The target is a thioesterase family protein.

Target sequence: MTPLNLGKLLGLTAVIDTRVSEDLVDANGHMSLPHYLTAGVRALWARANPLGLSDARQQDMSLFVSEQHGRYLSEMLLDDRYTAHPAFLNRSRRALHAATYIVDRTHERLACRIESVSIFVSTQTRRSIDFPPALARELDAVIREDRGLIDDPTLCEGLWRAAPA

Starting binder: SFYIYLRFSYDFDTRILTIELDYDRDDFRFDEEDFIEFLHHVVDDFYINAPLVYVRLYDNDDIVARFRFSFDNGSARFDRDDLEDFFRR

Every structure and binding outcome here is a computed prediction, and none has been measured.

## Round 1: S9L, F38M, D45E and F46Q

Together, S9L, F38M, D45E and F46Q seem to leave predicted affinity intact, so the starting design remains the running best.

On the binder's first strand, Leu9 rests against the target's Glu67, as serine did. On its first helix, Met38 keeps the target's Pro34 but lets go of Leu37, while Glu45 retains a salt bridge to Arg42 but loses the hydrogen bond to Thr38. Gln46 holds only Val41 of the target's greasy Leu37, Val41 and Val65 patch. The binder's Leu6 now reaches Leu37, which may offset these losses.

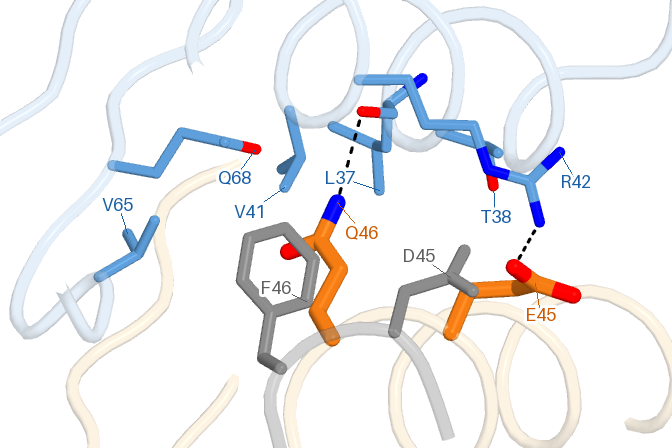
D45E and F46Q near the target's Thr38, Val41 and Arg42, with old side chains in gray, new ones in orange and target residues in blue. Throughout, dashed lines are the polar contacts of just the one model drawn; the discussion ignores those that don't recur across predictions.

## Round 2: Y5D

In silico, the Y5D variant's affinity improves greatly, and it becomes the running best.

Tyr5, on the binder's first strand, hydrogen-bonds to the target's His69 and lies against both His69 and Arg71. Aspartate keeps the histidine contacts and forms a salt bridge with the arginine. A short, negatively charged side chain likely suits this polar, positive spot better than a bulky ring. The binder's Leu6 and Phe38 also gain contacts with the target's Leu37 and Leu33, respectively.

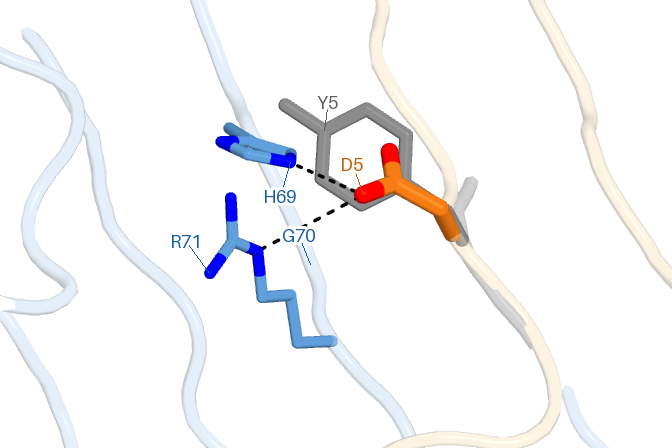
Y5D beside the target's His69, Gly70 and Arg71.

## Round 3: Y47A

The Y47A variant probably binds less strongly, by the prediction, and is dropped.

Tyr47 sits in the loop after the binder's first helix. It lies against the target's Trp45 and Phe64 in the starting design but has no consistent contact in the running best, and alanine only grazes the target's Arg126. The contacts therefore don't explain the decline.

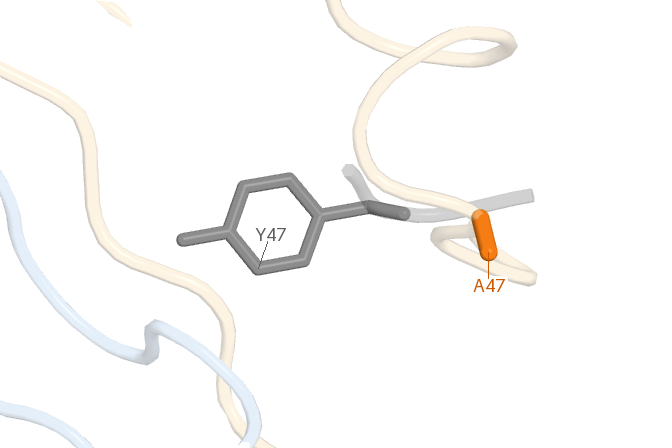
Y47A, with the old binder laid onto the new pose and no target residue close enough to draw.

## Round 4: Y3F, I4K, L6H and F46M

The binder with Y3F, I4K, L6H and F46M is a weaker predicted hit than the running best, which stays in place.

On the first strand, Phe3 gives up tyrosine's backbone hydrogen bond to the target's Tyr72 and its packing along Tyr72, Leu73 and Ser74, touching Leu33 instead. Lys4 keeps its backbone bond to Tyr72 but loses isoleucine's packing against Leu33 and Tyr72. His6 adds hydrogen bonds to the target's Gln68 and Tyr72, while Met46 on the helix nearly leaves the greasy patch. Lost nonpolar packing may outweigh the new polar contacts, though no single mutation can be blamed.

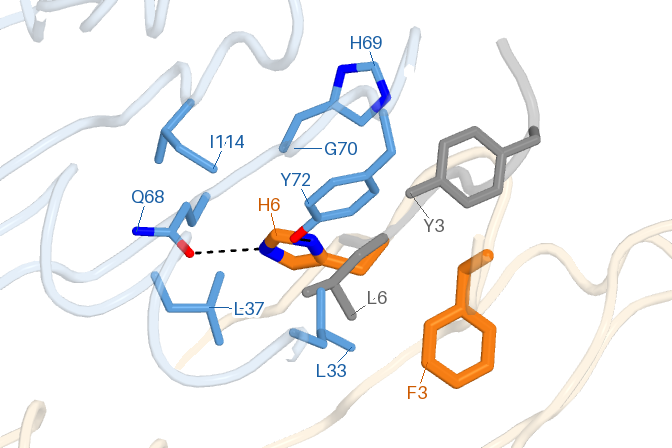
L6H and Y3F among the target's Leu33, Leu37, Gln68 and Tyr72.

## Round 5: F2I, R7L, F8T and H41W

Were the binder to take on F2I, R7L, F8T and H41W, the expected result would be little change in binding. The set is not kept.

Near the binder's N-terminus, Ile2 settles on the target's Leu73, which phenylalanine only brushed. On the strand, Leu7 lies against the target's His69 as arginine did, and Thr8 trades packing on Gln68 for a hydrogen bond, keeping the backbone pairing. On the helix, Trp41 extends from the target's Pro34 to His35. Some packing is lost elsewhere, so small gains and losses may cancel.

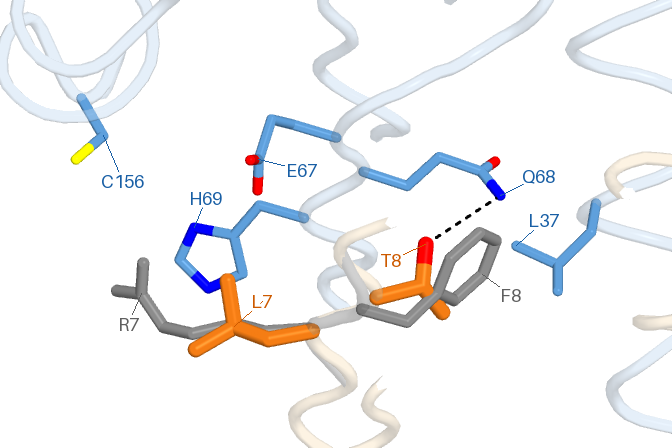
F8T and R7L next to the target's Glu67, Gln68 and His69.

## Round 6: I4V

I4V seems to enhance predicted affinity and joins Y5D in the running best.

Valine, like isoleucine, is branched close to the backbone and well suited to a strand. It preserves the packing against the target's Leu33 and Tyr72, along with the backbone bond to Tyr72. Around it, the binder's Phe28 gains Leu33 and Phe46 gains Gln68, while Leu6 and Phe38 lose some packing. The smaller side chain may let the interface settle better, but the contacts give no clear reason.

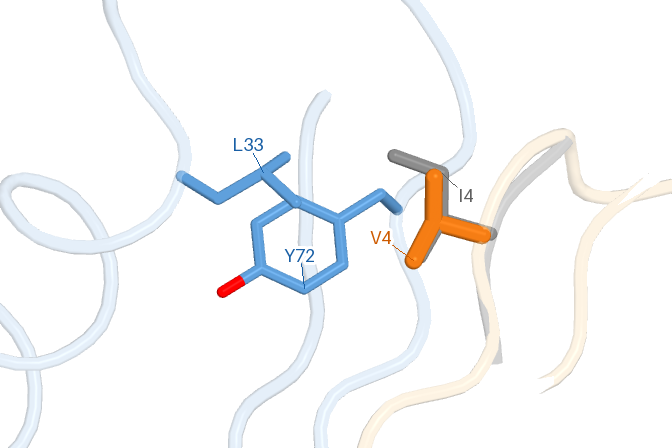
I4V against the target's Leu33 and Tyr72.

## Round 7: F46H

In silico, the F46H variant's affinity declines relative to the running best, so phenylalanine stays.

From the binder's helix, Phe46 spans the target's Leu37, Val41, Val65 and Gln68. Histidine reaches only the valines, and its smaller, more polar ring is likely a poorer cover for this mostly hydrophobic patch. Glutamine also covered less in round 1 without an overall penalty, but other mutations may have compensated there.

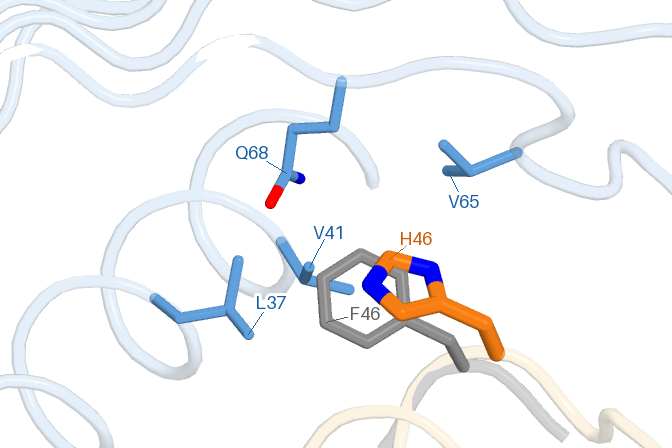
F46H facing the target's Leu37, Val41, Val65 and Gln68.

## Round 8: S1G, Y47E, R77N and D79N

The variant with S1G, Y47E, R77N and D79N probably binds less strongly in the model and is set aside.

Gly1 loses serine's faint touch on the target's Leu73, and binder positions 77 and 79 make no lasting contact before or after. The clearest change is in the loop, where Tyr47, which in this running best lies against the target's Trp45 and Phe64, becomes a glutamate that hardly reaches them. A carboxylate is a poor partner for these aromatic rings, making Y47E a plausible but unproven cause.

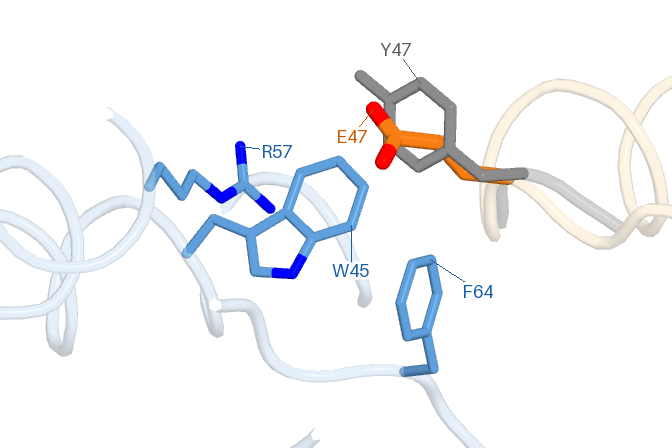
Y47E near the target's Trp45, Arg57 and Phe64.

## Round 9: V4A, F38Y, V42A and Y47W

The binder with V4A, F38Y, V42A and Y47W is a predicted hit comparable to the running best and does not replace it.

Ala4 keeps the target's Tyr72 but no longer reaches Leu33. The binder's Leu6 now touches both, perhaps filling the gap. On the helix, Tyr38 still rests on the target's Leu37 and Ala42 still skims it. Trp47 leaves the target's Trp45 and Phe64 for Arg126. Taken with the alanine and glutamate variants, this hints that a large ring at position 47 matters more than its exact partner.

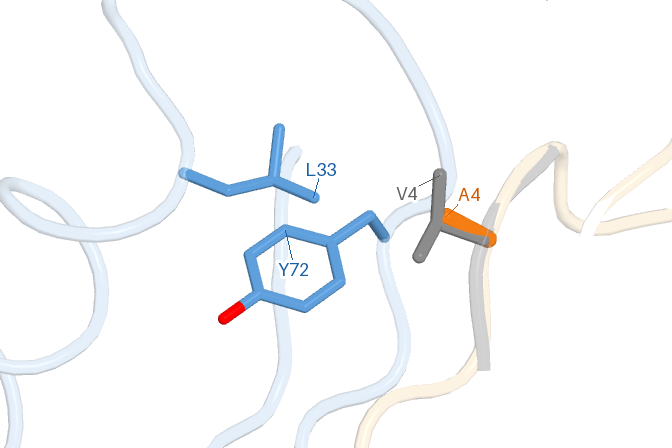
V4A beside the target's Leu33 and Tyr72.

## Round 10: F28Y

Were the binder to take on F28Y, predicted binding would stay about the same, so Phe28 remains.

Either ring at this loop position leans on the target's Leu33. The added hydroxyl finds no hydrogen-bond partner on the target, which may be why it brings no benefit.

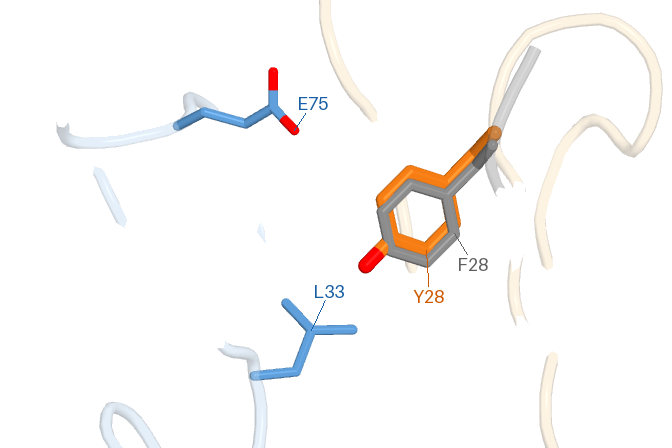
F28Y near the target's Leu33 and Glu75.

## Round 11: F2P

F2P seems to leave computed affinity intact, and the running best is unchanged.

Phe2, just ahead of the binder's first strand, lies against the target's Arg71. Proline keeps that contact and adds Leu73, and the binder's positive Arg7 is no longer close to the like-charged Arg71. Both changes sound helpful, but they may be too small to count, or offset by the binder's Tyr47 slipping off the target's Phe64.

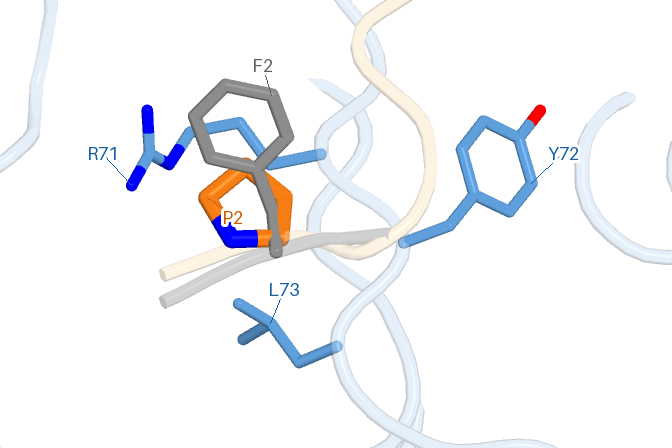
F2P alongside the target's Arg71, Tyr72 and Leu73.

## Round 12: F12L

In silico, the F12L variant's affinity is on par with the running best, and it is not carried forward.

In the loop after the binder's first strand, Phe12 touches the target's Phe64 and Ser66. Leucine keeps Phe64 and exchanges Ser66 for Ile119. This spot apparently accepts a sizeable hydrophobic side chain with or without a ring.

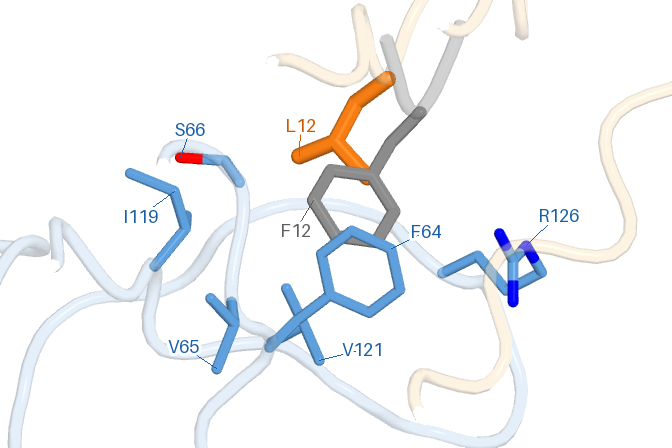
F12L near the target's Phe64, Ser66 and Ile119.

## Round 13: D45I

The D45I variant probably binds about as strongly, according to the model, so the running best stands.

Asp45, on the binder's helix, both touches and hydrogen-bonds to the target's Thr38. Isoleucine keeps only the packing, while the binder's Leu6 gains contacts with the target's Leu37 and Tyr72. Threonine offers a methyl group as well as a hydroxyl, which may explain why either partner serves.

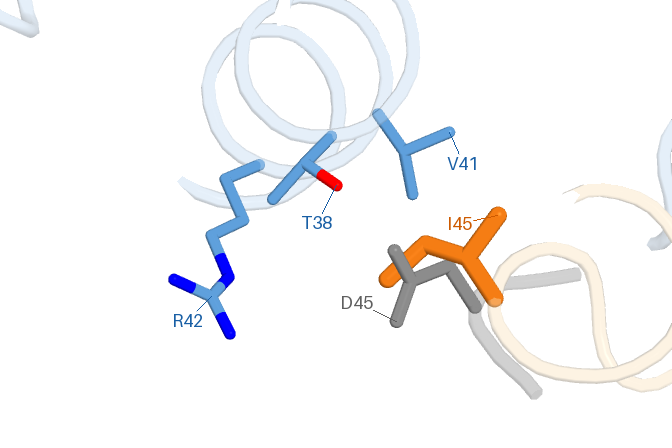
D45I by the target's Thr38, Val41 and Arg42.

## Round 14: D5L

The binder with D5L is a far weaker predicted hit than the running best and is discarded.

Leucine lies against the target's Arg71 but can form neither aspartate's salt bridge to it nor the hydrogen bond to His69. It also loses the packing on His69. Alongside round 2, this suggests that the site rewards a polar side chain, especially an acidic one, over nonpolar bulk.

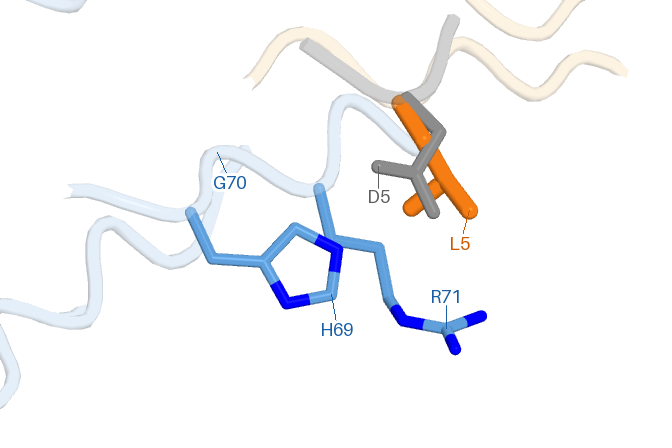
D5L beside the target's His69, Gly70 and Arg71.

## Round 15: F2P, D31R, F38L and D45I

Were the binder to take on F2P, D31R, F38L and D45I, the predicted result would be an improvement in binding. This variant becomes the running best.

Pro2 again touches the target's Arg71 and Leu73, and Arg31, in a loop, brushes Ala27 where aspartate had no stable contact. On the helix, Leu38 meets the target's Pro34 instead of Leu37. Ile45 gives up the hydrogen bond to Thr38 but packs against both Thr38 and Leu37, and the binder's Leu6 gains Leu37 and Tyr72.

Asp5 loses its salt bridge to the target's Arg71, so that bridge is evidently not essential. F2P and D45I were each neutral alone, so the gain may come from D31R, F38L or the combination.

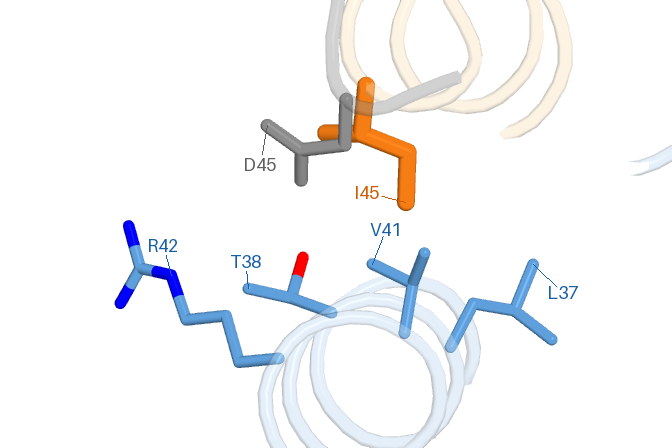
D45I among the target's Leu37, Thr38, Val41 and Arg42.

## What the target wants

The best design overall carries F2P, I4V, Y5D, D31R, F38L and D45I. It is predicted to bind far better than the start, with a confidently modelled interface.

Final binder: SPYVDLRFSYDFDTRILTIELDYDRDDFRFREEDFIELLHHVVDIFYINAPLVYVRLYDNDDIVARFRFSFDNGSARFDRDDLEDFFRR

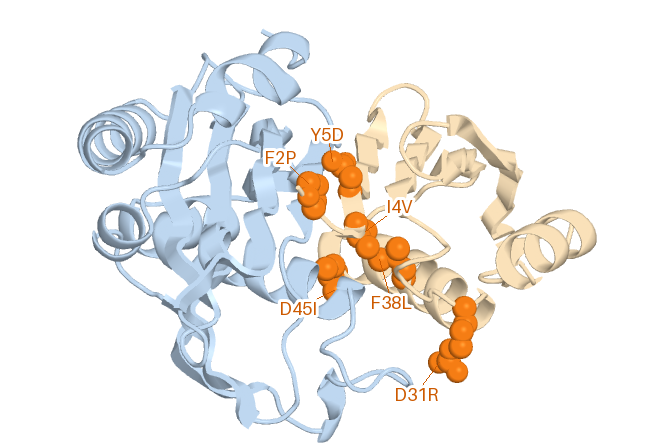
The final complex, with the target in pale blue, the binder in pale orange and side chains that differ from the start as orange spheres.

The predictions favor a binder strand that pairs with the target's strand, through backbone hydrogen bonds from Tyr3 and Val4 to Tyr72, Leu6 to Gly70, Phe8 to Gln68, and Tyr10 to Ser66. Position 5 matters most among those tried: the models prefer aspartate, bonded to the target's His69 and near Arg71. At position 4 they prefer a compact hydrophobic valine against the target's Leu33 and Tyr72.

On the binder's helix, they favor nonpolar cover for the target's Pro34, Leu37, Val41 and Val65, with phenylalanine at 46 and, in combination, leucine at 38 and isoleucine at 45. A large aromatic residue appears to suit position 47, while positions 2, 12 and 28 tolerate the swaps tried.

The predictions argue against leucine at 5, histidine at 46 and alanine at 47. Less certainly, since they were tried only with other mutations, they also discourage a charge at 4 or 47.